A binder at this site on a Lactococcus transcriptional regulator of the Rgg/GadR/MutR family faced a mixed surface. Hydrophobic side chains, which favor burial, lay among amides and positively charged groups, which give up their water at a cost unless they find suitable partners.

The target sequence was: MIYKKYGEIFRALRQQKKLSVSHFESIGISKATLAKFERGESMMGFDRVVLALQELSISLEEYEQILNNYTNSDQDELIERVIVADLYSDKNELLKLINELEQSGHSFLTLAAKSTLFSLNDIESEQIIDYLFSISIWGYMELSIFYLFLPNLSARETQLLINSFLIEKHPLLSSSKHRNKLLQIAYKSVILFSSRGYIDSAKYVINCIDNYHLEHDMFNQNLRNLSVGYWNFCFKNTSEGKLQIQKAIDIFNSLNLSEVSKYYQNMLDRL

The starting binder was a nanobody of 113 residues: DVQLVESGGGLVQPGGSLRLSCAASESIFSGNPMAWYRQGPGEQRELVAVISDEGLALYADSVKGRFTISRDNAKNMVYLLMSNLRPEDTAVYYCNRDDEDPWGQGTQVTVSS

A model of the two together, with the target as the first chain:
């Protein structure tokens, strides 16, 4: 019934805008073709679907969201469940997810999830590192794998990967979903660079983000403040850095993000 | 009232086997994942195995295929069956919920000829 759902939603959207099936002949879609698509009797070519949606002033993204009743895709939901399980230190859920991911063939997300619990062996580590360096088109899955595996990367590997986003302002920074994940990667890398003594690498990341004047939601603005506080603690002024860190932790708690504050406090305590 | 009690350690020859036990209080055990950690001489404590409340288990690569973690939810017990023991398995073994306080005394496992 997958074909039927595509057509039914399109038909509803077309009818809501009070457009006839024949309206679409002006963009090269016959009445018969569109009518069969809407009834779920045949599929239309992807190029035709895109053109038809443009005629309705509806993006592919919004059409896909409506098709899924405004829920995340199955893939995005798996990714988010892994990230949340790691964030909350929910080992019951993390073990369940790793088992599900192994059965579904998500090999690199599985390795990333395992790496939050155990050091990977040298073969597995090399595989996921080689994978990360092979990526030319960064989607949400790829960013999430990078985020989860980040503590296992060397400073050099981290710098090389982050430079692919920061040497020139990467187009994905225009998407809030992708920008928010990249900011989380960037600020986590500032903390990791700082803990390892890489003052210039950490400062470079902060400066690049600042120079692009990227929009920060309240979460990422506070995460920036935490990461800068830790950088100051490590390299500039221990007392001021401690106060900045504590202020950032207090803000997460004040926003009812106590699991987030616990996660970062535990991370900093182990460094 | 003792919250975590590990037992079953001892001296064993290479290739030998031991079964460790951990008795946990209900508040630590019920509904929670449980894990075994070990700490060798001069080393940091490392995660060896973890088991979910539903029995899904994962192991450090160094012990995979040789160690088996299990739990008995009716008795609030966690076990670690260790086989084909090696000298590098020598450590104090601890069970815990979340790598956080409280910790038990641990149980010493020594593998030597």
């Amino acid at each position: 019934m997958i074909y039927k759902k595509y057509g039914e939603i399109f038909r509803a959207l077309r009818q809501q805008k009070k457009l006839s099936v024949s309206h679409f002949e002006s963009i090269g879609i016959s009445k018969a073709t569109l009518a069969k698509f809407e009834r779920g009797e045949s599929m239309m070519g992807f190029d035709r679907v895109v053109l038809a949606l443009q005629e309705l002033s509806i993006s592919l993204e919004e059409y896909e969201q409506i098709l899924n009743n405004y829920t995340n895709s199955d893939q995005d939901e798996l990714i988010e469940r892994v990230i949340v399980a790691d964030l909350y230190s929910d080992k019951n859920e993390l073990l369940k997810l790793i088992n599900e991911l192994e059965q579904s063939g998500h090999s690199f997300l599985t390795l990333a999830a395992k790496s939050t619990l155990f050091s990977l062996n040298d073969i597995e580590s090399e595989q996921i590192i080689d994978y990360l360096f092979s990526i030319s088109i960064w989607g949400y899955m790829e960013l999430s794998i990078f985020y989860l595996f980040l503590p296992n990367l060397s400073a050099r590997e981290t710098q090389l990967l982050i430079n692919s986003f920061l040497i020139e302002k990467h187009p994905l920074l225009s998407s809030s979903k992708h920008r928010n994940k990249l900011l989380q990667i960037a600020y986590k890398s500032v903390i990791l660079f700082s803990s390892r003594g890489y003052i210039d690498s950490a400062k470079y990341v902060i400066n690049c983000i600042d120079n692009y004047h990227l929009e920060h939601d309240m979460f990422n603005q506070n995460l920036r403040n935490l990461s800068v506080g830790y950088w100051n603690f490590c390299f500039k002024n221990t007392s001021e850095g401690k106060l900045q860190i504590q202020k950032a932790i207090d803000i997460f708690n004040s926003l009812n993000l106590s699991e987030v504050s616990k996660y970062y406090q535990n991370m900093l305590d182990r460094l | 009232d003792v919250q975590l009690v590990e037992s079953g350690g001892g001296l064993v020859q290479p290739g030998g086997s031991l079964r460790l036990s951990c008795a946990a209080s209900e508040s630590i055990f019920s509904g929670n994942p449980m894990a075994w950690y070990r700490q060798g001489p001069g080393e940091q404590r490392e995660l060896v195995a973890v088991i979910s409340d539903e029995g899904l288990a994962l192991y450090a690569d160094s012990v995979k295929g040789r160690f088996t973690i299990s739990r008995d939810n009716a008795k609030n017990m966690v076990y670690l069956l260790m086989s084909n023991l090696r000298p590098e398995d020598t450590a104090v073994y601890y069970c815990n919920r979340d790598d956080e306080d409280p910790w038990g005394q641990g149980t010493q496992v020594t593998v030597s000829s």

All structures and binding effects described here were computed rather than measured. Residues are numbered sequentially along each chain, not by an antibody convention. Each design was made from, and compared with, the best one so far, called the reference.

## Proline 33 to alanine

The first substitution changed proline 33 to alanine in the binder's CDR1 loop, where the proline rested against target Lys91 and Asn92. Once it was made, the predicted interaction was strengthened.

Ala33 kept both contacts and added a backbone hydrogen bond to Asn92. Binder Val50 also reached target Lys91, and binder Lys64 no longer lay near the like charge of target Lys114. Removing the proline ring frees a backbone NH and relaxes the chain, which may have improved the fit. This design became the reference.

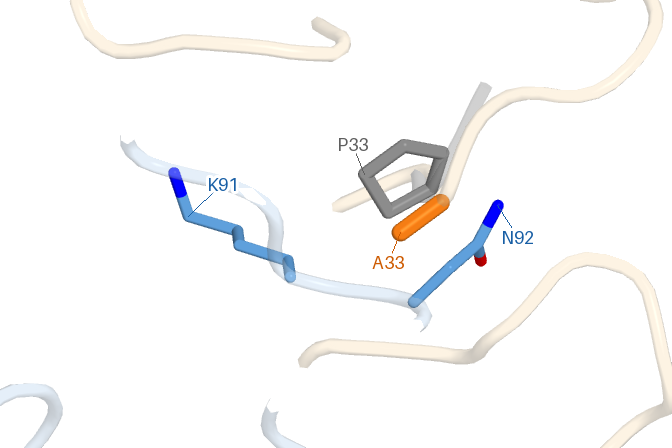
Proline 33 (gray) to alanine (orange), with target Lys91 and Asn92 in blue. Here and below, any dashes link polar atoms that lie close in one sampled model; the text follows the consensus of the predictions, so the two can differ.

## Serine 52 to tryptophan

In CDR2, binder Ser52 lay against target Asn92 and Leu95. In silico, changing serine 52 to tryptophan sharply lowered affinity.

No reliable model of the complex emerged, so the new contacts were unknown. The indole ring may have needed more room than the site offered.

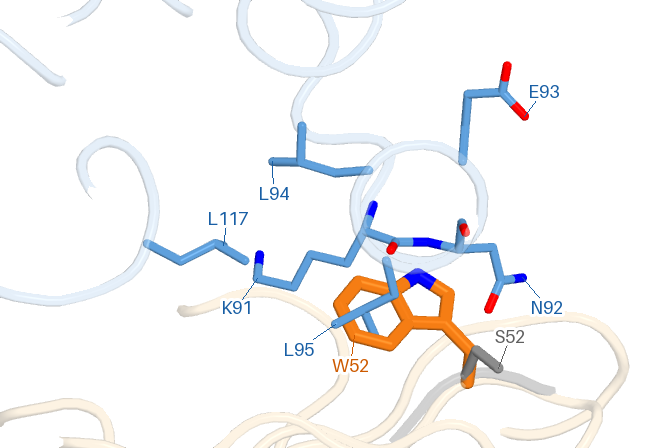
Serine 52 to tryptophan, overlaid on the reference pose near target Lys91, Asn92 and Leu95.

## Serine 52 to glutamine

Changing serine 52 to glutamine put a flexible amide at the same position beside target Asn92 and Leu95. This variant was expected to bind much more weakly than the reference.

Its placement on the target was uncertain. If space was limiting, flexibility did not make up for the added length.

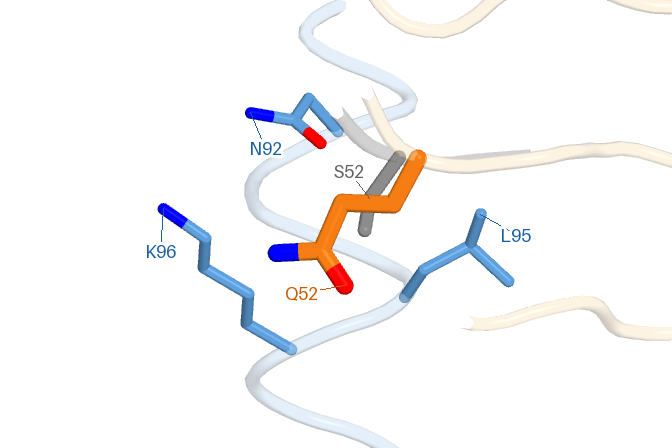
Serine 52 to glutamine, with target Asn92, Leu95 and Lys96.

## Serine 52 to histidine

The substitution of serine 52 to histidine offered target Asn92 and Leu95 a polar ring in place of a hydroxyl. With this change, the complex was predicted to form far less readily.

The binding geometry could not be established, although crowding was again a plausible cause.

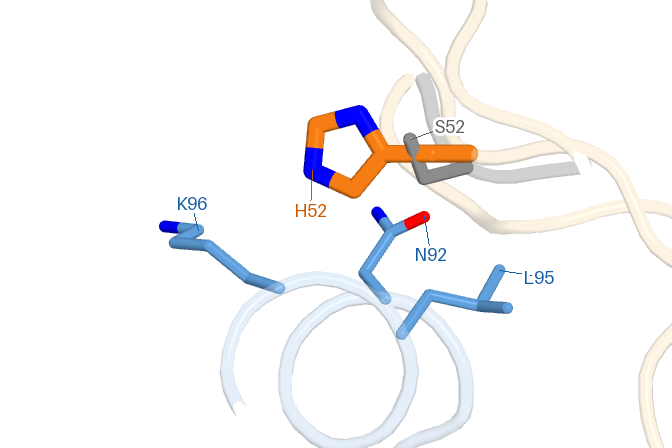
Serine 52 to histidine, with target Asn92, Leu95 and Lys96.

## Serine 52 to aspartate

Changing serine 52 to aspartate brought a short, charged side chain to the contact with target Asn92 and Leu95. According to the structural model, binding decreased greatly.

Asp52 still touched both residues, and binder Leu58 gained contact with target Ile98. However, binder Leu56 parted from target Lys96, and the reference's salt bridge between binder Asp98 and target Lys91 was lost. Accommodating a larger, strongly hydrated group beside a leucine may have disturbed the wider interface.

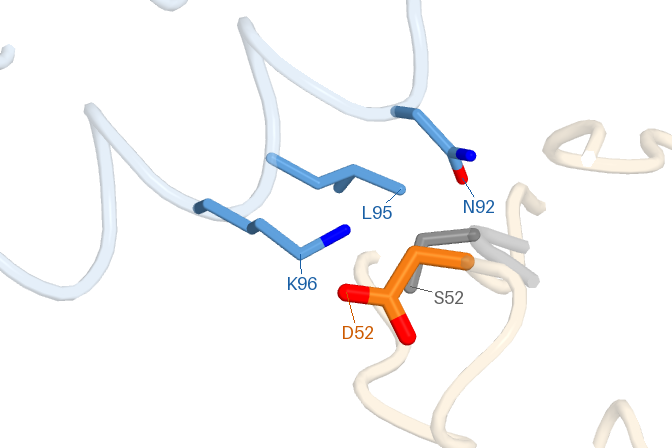
Serine 52 to aspartate, with target Asn92, Leu95 and Lys96.

## Asparagine 32 to serine

The substitution of asparagine 32 to serine shortened a CDR1 residue that only grazed target Asn92. The variant's predicted binding roughly paralleled that of the reference.

Ser32 was equally peripheral, which probably explained the indifference. Asn32 was retained.

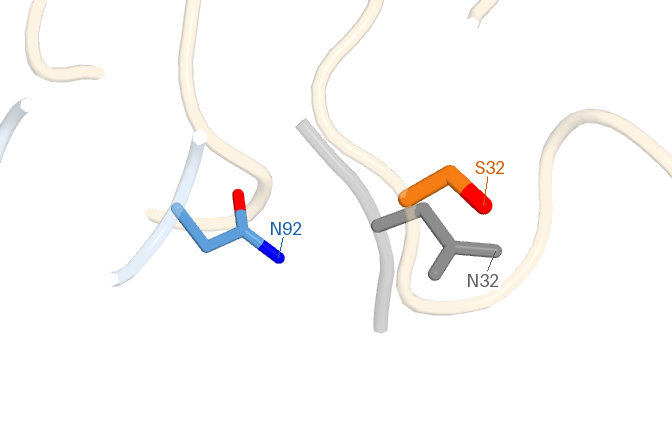
Asparagine 32 to serine, with target Asn92.

## Valine 50 to asparagine

Binder Val50, in CDR2, nestled against target Lys91, Leu95 and Phe118. Once valine 50 was changed to asparagine, the predicted interaction was severely undermined.

The model gave no dependable arrangement of the two proteins. Leucine, phenylalanine and the hydrocarbon stem of lysine would probably offer an amide little to replace its hydrogen bonds with water.

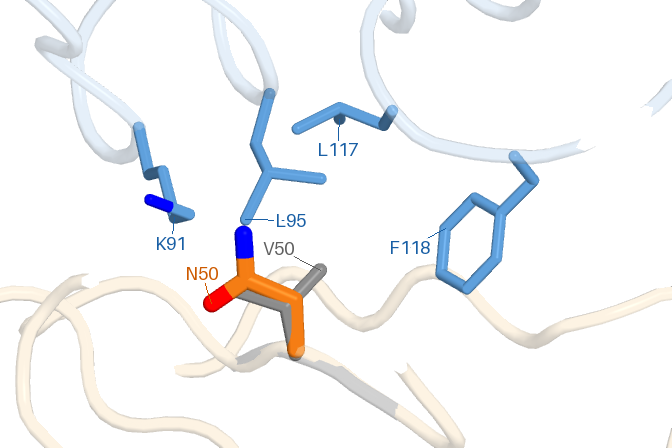
Valine 50 to asparagine, overlaid on the reference pose with target Lys91, Leu95, Leu117 and Phe118.

## Serine 52 to threonine

Changing serine 52 to threonine kept the hydroxyl and added one methyl group beside target Asn92 and Leu95. In silico, this lowered affinity, though less than the earlier substitutions here.

Thr52 preserved both contacts, and binder Asp99 gained packing against target Arg270. The contacts did not explain the loss, but even a small branch may have been awkward in a tight space.

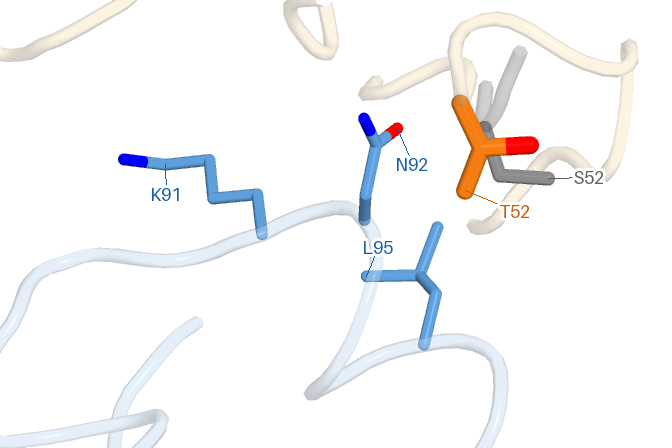
Serine 52 to threonine, with target Lys91, Asn92 and Leu95.

## Valine 50 to lysine

The substitution of valine 50 to lysine placed a long, cationic side chain where valine had met target Lys91, Leu95 and Phe118. The variant was expected to bind far more weakly than the reference.

It could not be placed with confidence. As with asparagine, polarity in a hydrophobic patch was the likely difficulty, perhaps compounded by repulsion from Lys91.

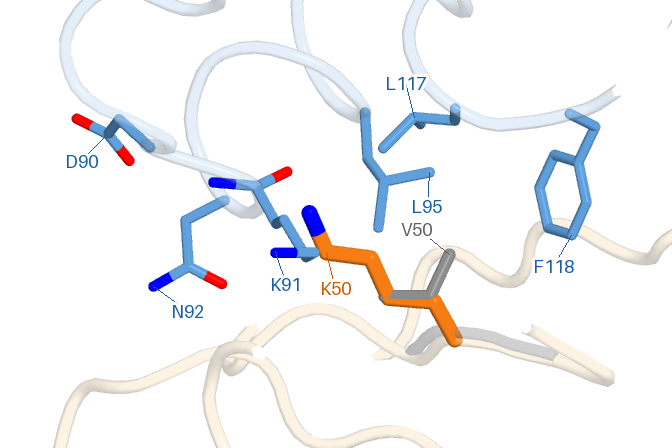
Valine 50 to lysine, overlaid on the reference pose near target Lys91, Leu95 and Phe118.

## Leucine 58 to aspartate

Binder Leu58, in CDR2, spanned target Leu95, Lys114 and Phe118. When the binder underwent the change of leucine 58 to aspartate, its complex was predicted to form less readily.

Asp58 touched only Phe118 and made no salt bridge with Lys114. The shorter, charged residue apparently surrendered hydrophobic contact without compensation.

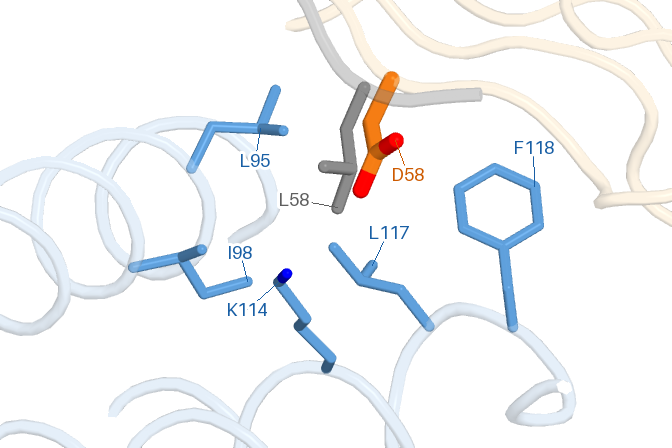
Leucine 58 to aspartate, near target Leu95, Lys114 and Phe118.

## Aspartate 99 to tryptophan

In CDR3, changing aspartate 99 to tryptophan replaced a residue that formed a salt bridge with target Arg270. According to the structural model, binding increased.

Trp99 lay against Arg270, and binder Asp98 gained a hydrogen bond to target Ser89, although binder Lys64 again approached target Lys114. A broad aromatic face can pair well with arginine and is cheaper to dehydrate than a carboxylate, which may have outweighed the lost ion pair. This design, carrying Ala33 and Trp99, became the reference.

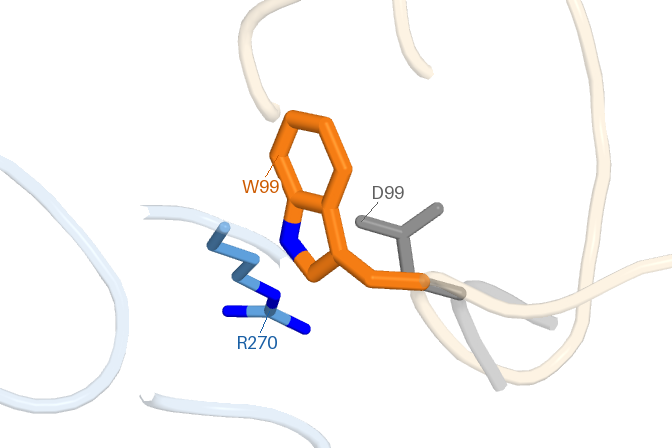
Aspartate 99 to tryptophan, with target Arg270.

## Asparagine 32 to glutamine

Changing asparagine 32 to glutamine lengthened the side chain that brushed target Asn92. The variant's computed binding was on a par with that of the new reference.

Gln32 made similarly slight contact, again suggesting a minor role for this position. The substitution was not kept.

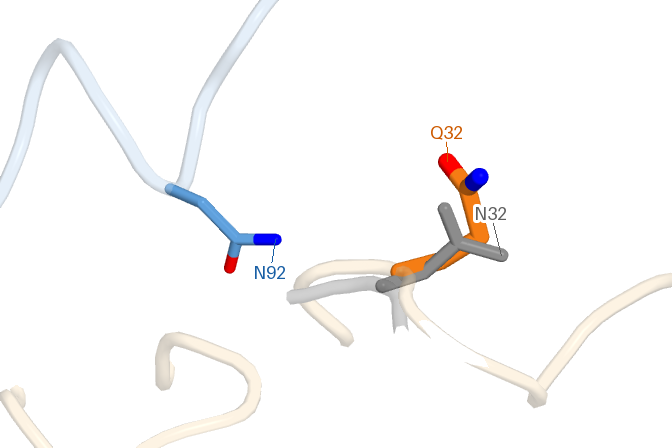
Asparagine 32 to glutamine, with target Asn92.

## Aspartate 53 to threonine

Binder Asp53, in CDR2, sat against target Asn92 and held it through backbone and side-chain hydrogen bonds. Once aspartate 53 was changed to threonine, the predicted strength of the interaction was essentially preserved.

Thr53 kept the packing and the backbone bond. The side-chain bond disappeared, as did the backbone bond between binder Ala33 and Asn92, so neither seemed indispensable. Asp53 stayed in the reference.

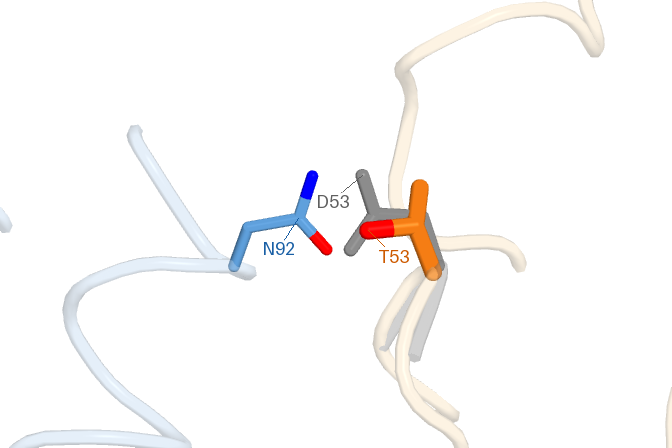
Aspartate 53 to threonine, with target Asn92.

## Aspartate 98 to valine

Binder Asp98, in CDR3, made a hydrogen bond to target Ser89 and a salt bridge with target Lys91. In silico, changing aspartate 98 to valine greatly lowered affinity.

Val98 merely leaned on Lys91. Binder Leu58 exchanged target Lys114 for Ile98, while binder Leu47 and Asp61 lost packing against target Leu117 and Asn121, respectively. The carboxylate had probably helped to position the whole binding face.

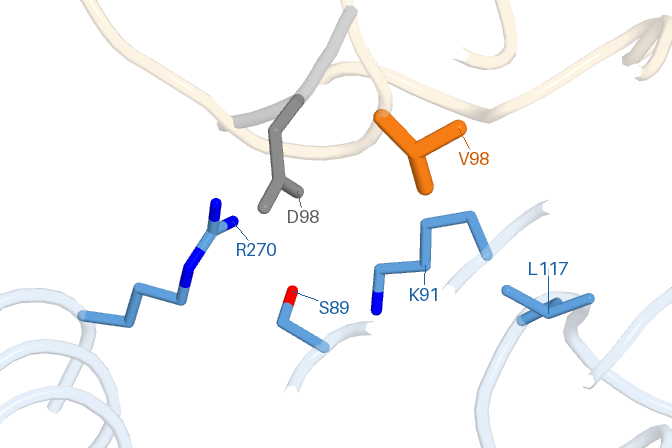
Aspartate 98 to valine, with target Ser89, Lys91, Leu117 and Arg270.

## Serine 52 to histidine, with Trp99

The change of serine 52 to histidine, beside target Asn92 and Leu95, recurred in the reference containing Trp99. The complex was again predicted to form far less readily.

This time His52 could be modelled against both residues. Binder Ala33 and Glu100 gained packing with target Asn92 and Lys262, respectively, and binder Lys64 moved away from target Lys114. Yet binder Leu56 lost target Lys96, as it had with Asp52, suggesting that extra bulk shifted CDR2. Ser52 was retained.

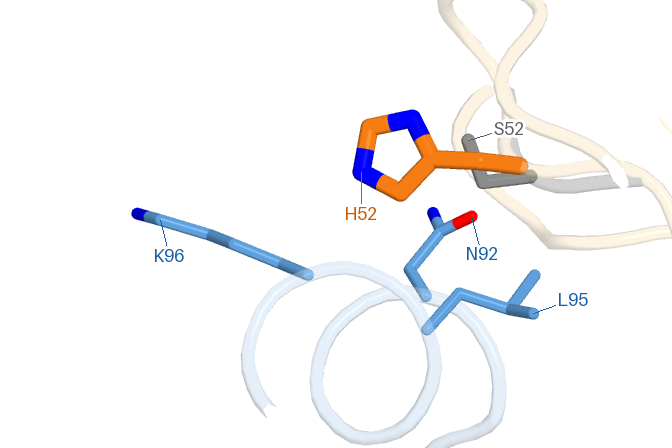
Serine 52 to histidine, shown with target Asn92, Leu95 and Lys96.

## Recognition at this site

The best design combined proline 33 to alanine with aspartate 99 to tryptophan. It was predicted to bind far better than the starting nanobody, with moderate confidence in the modelled interface.

Its sequence was: DVQLVESGGGLVQPGGSLRLSCAASESIFSGNAMAWYRQGPGEQRELVAVISDEGLALYADSVKGRFTISRDNAKNMVYLLMSNLRPEDTAVYYCNRDWEDPWGQGTQVTVSS

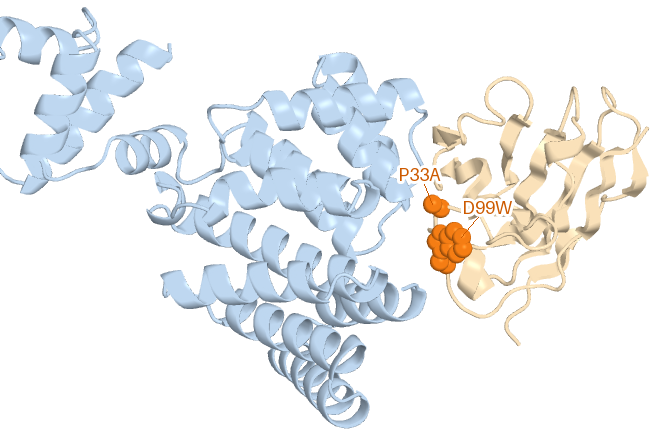
The final complex, with the target pale blue, the binder pale orange and the substituted Ala33 and Trp99 side chains as orange spheres.

The predictions favored hydrophobic side chains at binder positions 50 and 58, covering target Leu95 and Phe118, and a small serine at 52. Target Asn92 was held by backbone hydrogen bonds involving binder residues 31, 33 and 53, with alanine preferred to proline at 33 and some latitude in the side chains at 32 and 53. The two target cations facing CDR3 called for different partners: a carboxylate at 98 for Lys91 and nearby Ser89, and an aromatic ring at 99 for Arg270. Among the substitutions tried, the predictions argued against enlarging residue 52, putting polar or charged groups at 50 or 58, and trading the carboxylate at 98 for a hydrophobic side chain.